A two-helix minibinder interface on ADP-sugar pyrophosphatase

The binder covered a surface of ADP-sugar pyrophosphatase made of loops and helical turns, where a methionine, an isoleucine and a leucine lay among polar and acidic side chains. All structures and binding effects described here were computed, and none was measured.

Target sequence: MSNCEEPKVTTAPHIVKEGLMASGKWVKLEKTTYVDQAGNTRTWETVKRTTRQTNSADGVGIIALLKRTLHKDCVVMVKQFRPPLGCCSLEFPAGLIDEGETAEAAALRELKEETGYKGEVVGVTPVTCLDPGLSNCTTQIILVNINGDDMENINPTQQLGDGEFVEVILVPLDEFQMKIDDLLKKEKIVVDSKVYIFAMGMVQAFFKPRELPVLKQ

Starting binder, 94 residues: GVGDVDTTGLSPDQKKRIAALQKEAEPIEKVFQEFQAKQRKLLAKYKAAKKDPKATEAEIKDLEAQIKALVKEARPHMARFFAIFKQILRVMAQ

Computed backbone of the complex, before any changes:
């Protein structure tokens, strides 16, 4: 590392320590002590899951494209009540990575459990953060193709756990943003930001590749 | 498939119960393969008809109806197979 300039207060920010403030079964709250760019010691209240596996993201999100010869290609979505929101949210299927499980395996398992569909992984993103001003939670987005003509997929049956209530919603890819907007108008629900960003990207790629997407109310 | 279930480390009672469930699933797996073969043929005919300028709308609709009928016929078999698979998983978890 080069020391070409005179010393300044500026330094590379870094974590000094992490102290537990409170813990539940599934989440914990920590006080993160760090040094900022000016060299000052600061604190931050950080949420973490208690379930993260070694060398793994916390969970996966799944963008699954259902292809059926007699139907339009559809993105497989889920709607479920989210206690932190106090209402239902519209999301991609998602779940935590279990012990000893790869992100790809977790995605296929969660897709099957939540929607009943058996798919094939066609892409995996780097580990991404979710809400880094609040939590250290991370996810990988897994791209999945579903052969809807396969006999295994003609009668998709969910395997939901006790207390899980998940509605599967098939949204045509070529009308994706419009259908999402229609659902938001008809129902008192919230859409996950990853879903809406995907919708905006699809419109941009197909119809307006050199313009920013414009939302109309 | 139910034949790919790893029973290593399970009790003799668990193995016996899983073997019985696997035997129950065998005829359903055969029926599943027969439905898949029929569907592949119908989908191929449908796709060929969609590309054929001489194919009539009535012929295309007939192929769609046959594909839909095949799927409707297969669904109860797939539901029964899935139920057996769930029972195997429950036995393994005991």
């Amino acid at each position: 590392m080069s020391n070409c300039e005179e010393p300044k207060v500026t330094t590379a920010p870094h974590i000094v320590k992490e102290g537990l403030m409170a813990s539940g079964k599934w989440v914990k709250l920590e006080k993160t002590t760090y040094v900022d760019q000016a060299g000052n010691t600061r604190t931050w209240e950080t949420v973490k899951r208690t379930t993260r596996q070694t060398n793994s993201a916390d969970g996966v999100g799944i963008i699954a494209l259902l292809k059926r010869t007699l139907h339009k290609d559809c993105v497989v979505m889920v709607k479920q009540f989210r206690p932190p929101l106090g209402c239902c949210s519209l999301e991609f299927p998602a779940g935590l990575i279990d012990e000893g499980e790869t992100a790809e395996a977790a995605a296929l398992r969660e897709l099957k459990e939540e929607t009943g569909y058996k798919g094939e992984v066609v892409g995996v993103t780097p580990v991404t953060c979710l809400d880094p001003g609040l939590s250290n939670c991370t996810t990988q987005i897994i791209l999945v193709n579903i052969n809807g003509d396969d006999m295994e997929n003609i009668n998709p049956t969910q395997q939901l756990g006790d207390g899980e209530f998940v509605e599967v919603i098939l949204v045509p890819l070529d009308e994706f943003q419009m259908k999402i907007d229609d659902l938001l108008k008809k129902e008192k629900i919230v859409v996950d930001s990853k879903v809406y960003i995907f919708a905006m990207g699809m419109v941009q790629a197909f119809f307006k590749p050199r313009e920013l997407p414009v939302l109309k109310q | 498939g139910v034949g790919d279930v790893d029973t290593t480390g399970l009790s003799p009672d668990q193995k016996k119960r899983i073997a019985a469930l696997q035997k129950e699933a065998e005829p359903i797996e055969k029926v599943f393969q027969e439905f898949q073969a029929k569907q592949r043929k119908l989908l191929a005919k449908y796709k060929a008809a969609k590309k054929d300028p001489k194919a009539t709308e009535a012929e295309i609709k007939d192929l769609e109806a046959q594909i839909k009928a095949l799927v409707k016929e297969a669904r109860p078999h797939m539901a029964r197979f899935f139920a057996i698979f769930k029972q195997i998983l429950r036995v393994m978890a005991q």

From the binder's first helix, Phe35, Gln36 and Gln39 gathered around target Met151, while Leu43 and Tyr46 reached the target loop bearing Thr69 and Leu70. The second helix lay across target Leu70, Met151 and Ile154. Each candidate was made by mutating the incumbent, the best binder design so far, and was compared with it.

The first candidate changed glutamine 39 to arginine and lysine 86 to arginine. Gln39 had hydrogen-bonded to the backbone of target Asp149, while Lys86, on the second helix, had grazed target Gln159. The pair was predicted to be tolerated, without displacing the incumbent. The binder sat differently, with Arg39 against target Leu70 and Arg86 meeting target Phe206 and forming a salt bridge with Asp174, so the new contacts perhaps only replaced old ones.

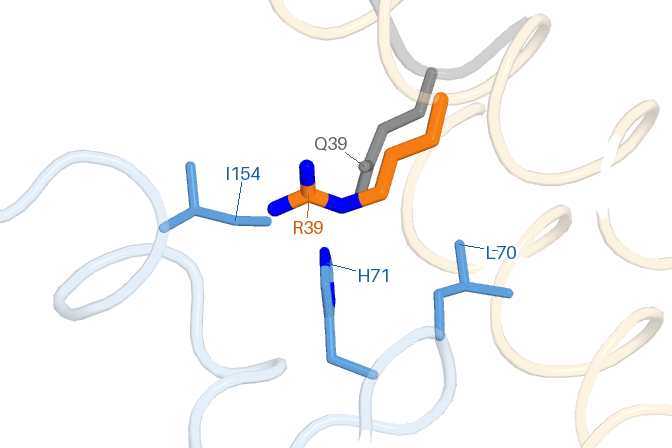
Glutamine 39 (gray, old binder overlaid on the new pose) to arginine (orange), with target Leu70, His71 and Ile154 (blue). Only one of the repeated predictions is pictured each time, with dashes for its possible hydrogen bonds; only those that persist from model to model count as bonds in the text.

Next, tyrosine 46 and lysine 47 both went to threonine. The tyrosine had rested on target Thr69 and Leu70, and the lysine had brushed Thr69. This candidate was predicted to bind far worse. It could not be placed reliably, plausibly because threonine is too short to cover the loop as an aromatic ring does.

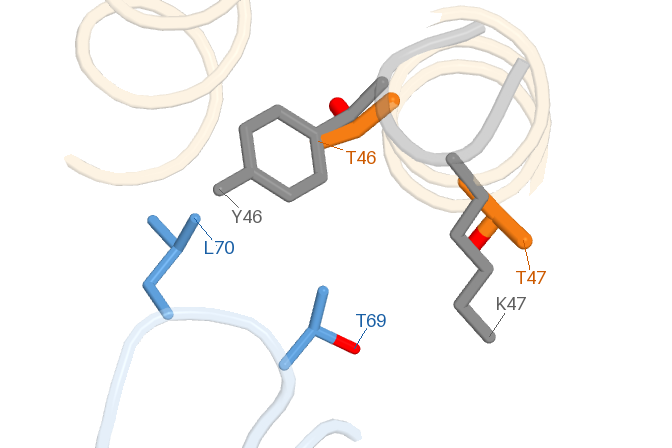
Tyrosine 46 and lysine 47 to threonine, overlaid on the earlier pose, with target Thr69 and Leu70.

Leucine 43 to alanine came with alanine 74 to serine. Leu43 had lain against target Thr69 and Asp149, and Ala74, on the second helix, against Met151. The calculation strongly disfavored the pair and gave no dependable pose. Either lost leucine packing or a hydroxyl beside the methionine could have been responsible.

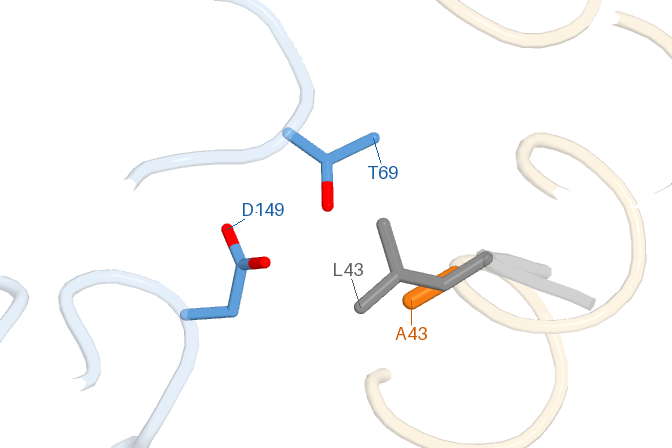
Leucine 43 to alanine, overlaid on the earlier pose, with target Thr69 and Asp149.

Lysine 86 to arginine was then tried alone, at the light contact with target Gln159. Predicted binding was essentially unchanged, and the incumbent stayed. The arginine just reached target Thr157, consistent with one long cation substituting for another at the rim.

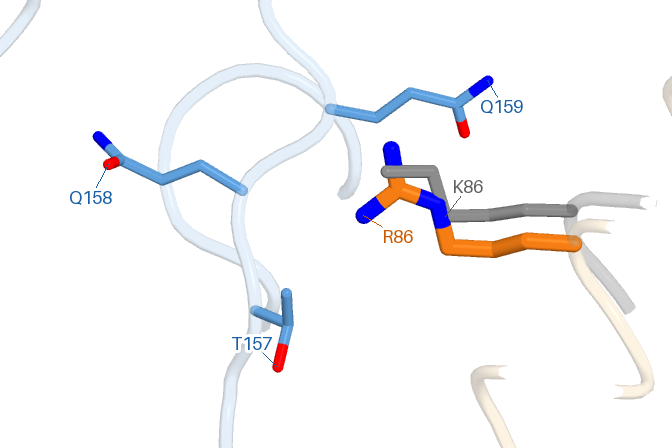
Lysine 86 to arginine, with target Thr157, Gln158 and Gln159.

Another candidate took the same lysine 86 to leucine. It was a far poorer predicted binder, with no trustworthy placement. Since arginine was tolerated, the position may need charge or polarity, although its faint contact did not explain so large an effect.

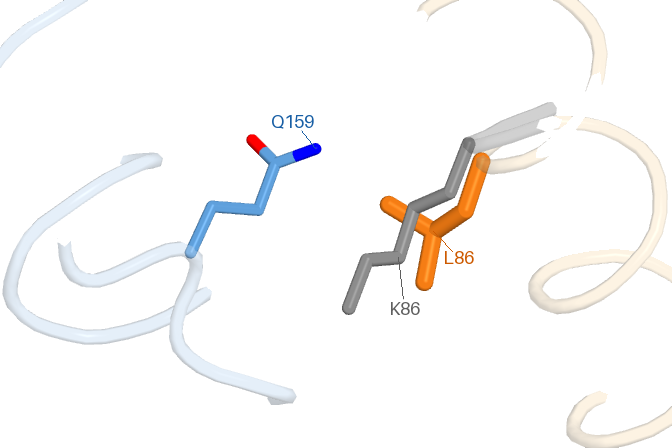
Lysine 86 to leucine, overlaid on the earlier pose, with target Gln159.

Phenylalanine 35 to leucine was paired with lysine 68 to tyrosine, altering a first-helix contact with target Met151 and a second-helix contact with Leu70. The result was computed to be unfavorable, and the pose was uncertain. Leucine may have covered the methionine less fully, or tyrosine may have fitted poorly where a flexible chain had lain.

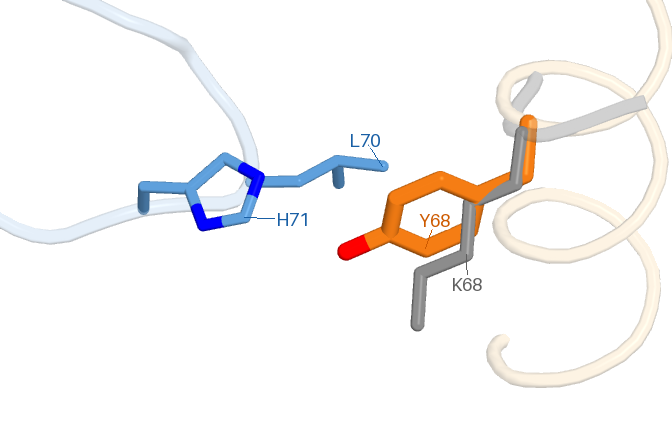
Lysine 68 to tyrosine, with target Leu70 and His71.

Alanine 74 to arginine changed only the residue whose methyl group met target Met151. This mutation was predicted to be severely damaging. No convincing complex emerged, probably because a long, charged side chain had no room where the helix approached the target so closely.

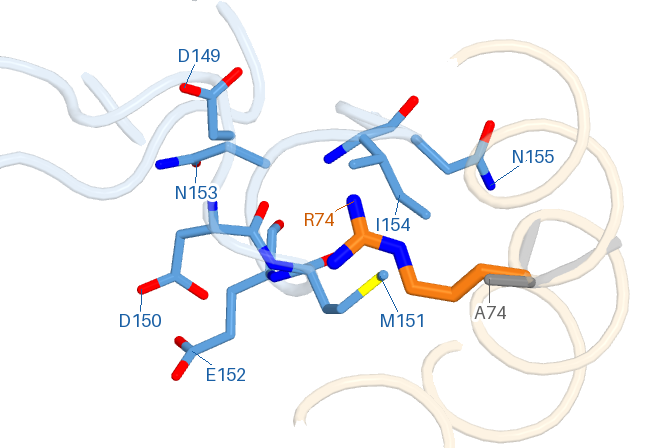
Alanine 74 to arginine, overlaid on the earlier pose, with target Asp149 through Asn155.

On the first helix, phenylalanine 32 to lysine was combined with tyrosine 46 to tryptophan. Phe32 had only skimmed target Met151, whereas Tyr46 had covered Thr69 and Leu70. The candidate was predicted to bind about as well as the incumbent and was not kept. Trp46 preserved both loop contacts, suggesting that another aromatic ring could serve, while Lys32 lay against target Met151 and formed a salt bridge with Glu152.

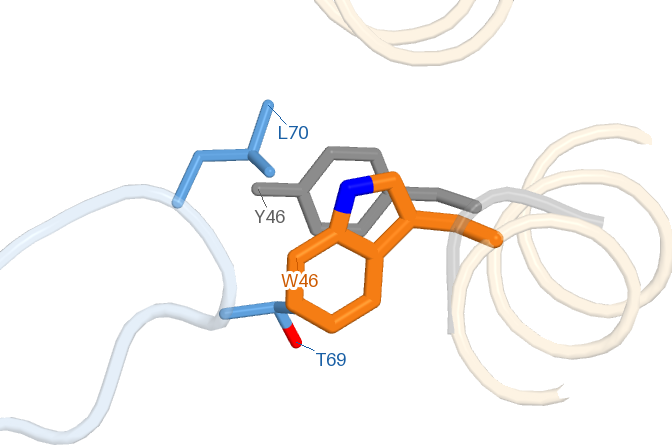
Tyrosine 46 to tryptophan, with target Thr69 and Leu70.

Valine 71 to leucine altered a second-helix residue seated on target Ile154. The calculation heavily disfavored it and could not settle on a pose. Both residues are hydrophobic, so shape was the likely cause, with the longer leucine crowding a close fit.

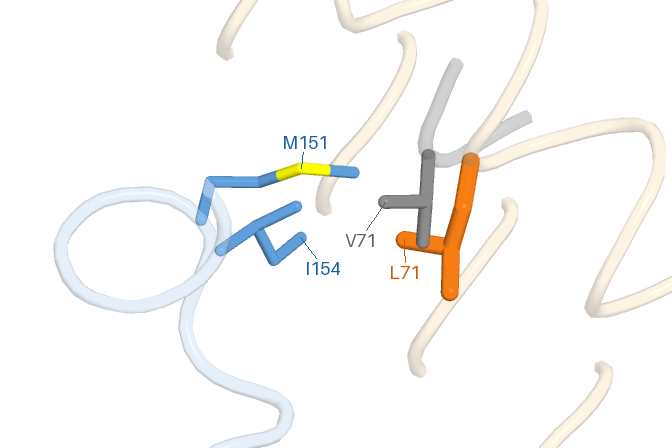
Valine 71 to leucine, with target Met151 and Ile154.

Phenylalanine 32 to lysine was then made alone, replacing the ring that had skimmed target Met151. This candidate was predicted to bind better and became the incumbent. Lys32 formed a salt bridge with target Glu152, apparently turning an underused hydrophobic position into a partner for an acidic neighbor. In hindsight, Trp46 may have offset that benefit in the earlier pair.

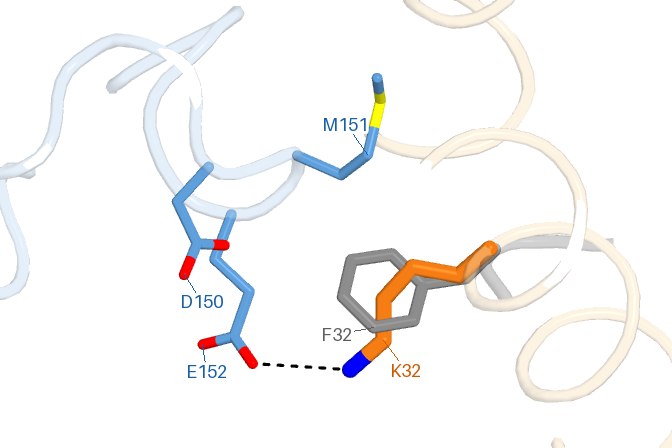
Phenylalanine 32 to lysine, with target Asp150, Met151 and Glu152.

With Lys32 in place, phenylalanine 35 went to asparagine and glutamate 64 to lysine. Phe35 had contacted target Met151, and Glu64, on the second helix, Leu70. The pair was computed to be highly unfavorable, leaving no reliable pose. Lost aromatic packing on the methionine would fit both candidates that replaced Phe35, though neither isolated it.

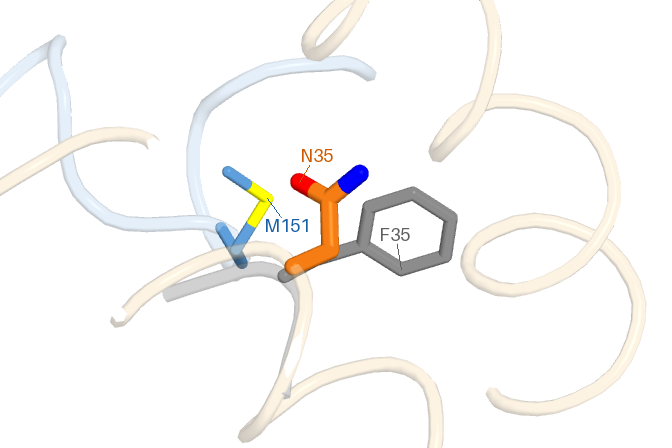
Phenylalanine 35 to asparagine, overlaid on the earlier pose, with target Met151.

Alanine 74 to leucine and phenylalanine 82 to asparagine changed second-helix residues touching target Met151 and Glu152, respectively. This was a much poorer predicted binder. Leu74 still met Met151 and Asn82 hydrogen-bonded to target Thr157, but the binder shifted. Its Lys32 lost the salt bridge, Gln36 lost a hydrogen bond to the target Met151 backbone, and Arg75 came off target Ile154. Extra bulk at position 74 may have levered the helices out of place.

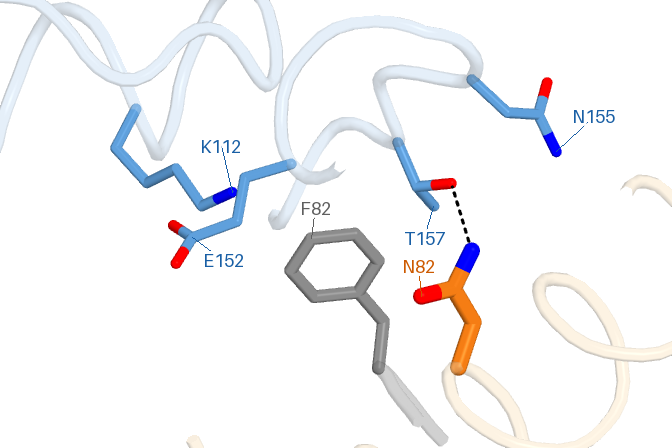
Phenylalanine 82 to asparagine, with target Lys112, Glu152, Asn155 and Thr157.

Farther along that helix, phenylalanine 85 to aspartate replaced a ring with no consistent target contact. The mutation was predicted to be advantageous and joined Lys32 in the incumbent. Asp85 only grazed target Gln159, and binder Arg75 lost its packing and backbone hydrogen bond with target Ile154, so the contacts did not explain the gain. A carboxylate may simply have suited the polar surroundings better.

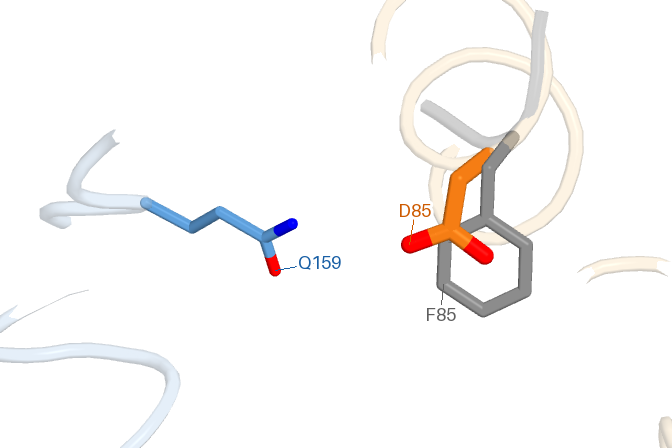
Phenylalanine 85 to aspartate, with target Gln159.

On that background, phenylalanine 82 to asparagine was combined with leucine 89 to histidine. Phe82 had leaned on target Glu152, and Leu89 had brushed Gln159. The candidate was predicted to bind far better, and both mutations were carried forward. Asn82 hydrogen-bonded to the backbone of target Asn155, while His89 hydrogen-bonded to target Glu113 and lay against it and Gln159. Binder Asp85 gained a salt bridge with target Lys112 and a hydrogen bond to Gln159, and binder Lys32 added packing against target Glu152. Three polar residues on successive turns seemed to work as a network, though neither mutation could be credited alone.

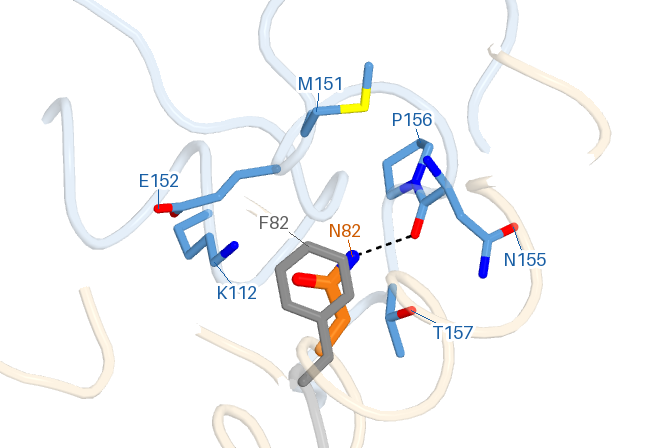
Phenylalanine 82 to asparagine, with target Lys112, Glu152, Asn155 and their neighbors.

Alanine 74 to glycine came with arginine 75 to alanine. In this incumbent, Ala74 lightly touched target Met151 and Ile154, and Arg75 rested on Asn155. The calculation disfavored the pair. Both new residues made only glancing contacts, binder Lys32 left target Met151, and binder Gln36 moved its hydrogen bond from the Met151 backbone to target Asp150. Reduced packing, or glycine's tendency to loosen a helix, could account for the result.

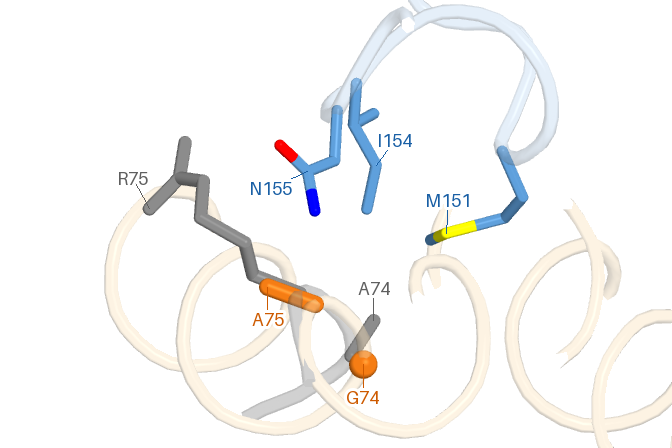
Arginine 75 to alanine and alanine 74 to glycine, with target Met151, Ile154 and Asn155.

Lysine 68 to isoleucine replaced a side chain lying against target Leu70. It was computed to be neutral, and the incumbent stood. Ile68 kept the same contact, suggesting that the lysine had contributed mainly through its hydrocarbon stem.

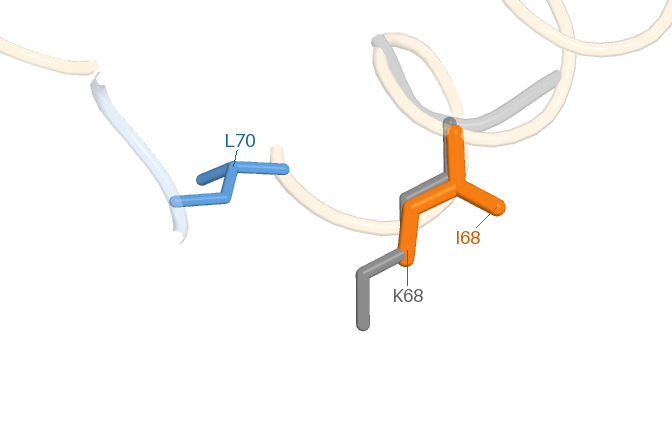
Lysine 68 to isoleucine, with target Leu70.

The best design overall carried Lys32, Asn82, Asp85 and His89, and was predicted to bind far better than the start.

Final sequence: GVGDVDTTGLSPDQKKRIAALQKEAEPIEKVKQEFQAKQRKLLAKYKAAKKDPKATEAEIKDLEAQIKALVKEARPHMARFNAIDKQIHRVMAQ

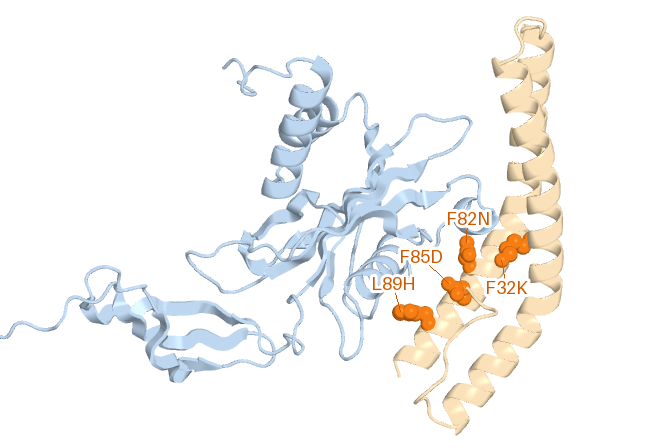
The final complex, with the target pale blue, the binder pale orange and side chains that differ from the start as orange spheres.

The predictions favored a closely fitted, largely nonpolar center. Binder Phe35 and Met78 covered target Met151, binder Val71 met target Ile154, and binder Leu43, Tyr46, Ile67 and an aliphatic stretch at position 68 covered target Thr69 and Leu70. Binder Gln36 and Gln39 added hydrogen bonds to the target backbone, and Arg75 lay along target Asn155.

Around that center, the calculation favored complementary polar groups on the binder: a cation at 32 for target Glu152, an amide at 82 for the Asn155 backbone, a carboxylate at 85 for Lys112 and Gln159, and histidine at 89 for Glu113. Position 74 did best as alanine, and position 86 as lysine or arginine. The clearest things to avoid were leucine at 71 or 86 and arginine at 74. Smaller side chains at 35, 43, 46 and 75 were also disfavored, although that evidence came only from paired mutations.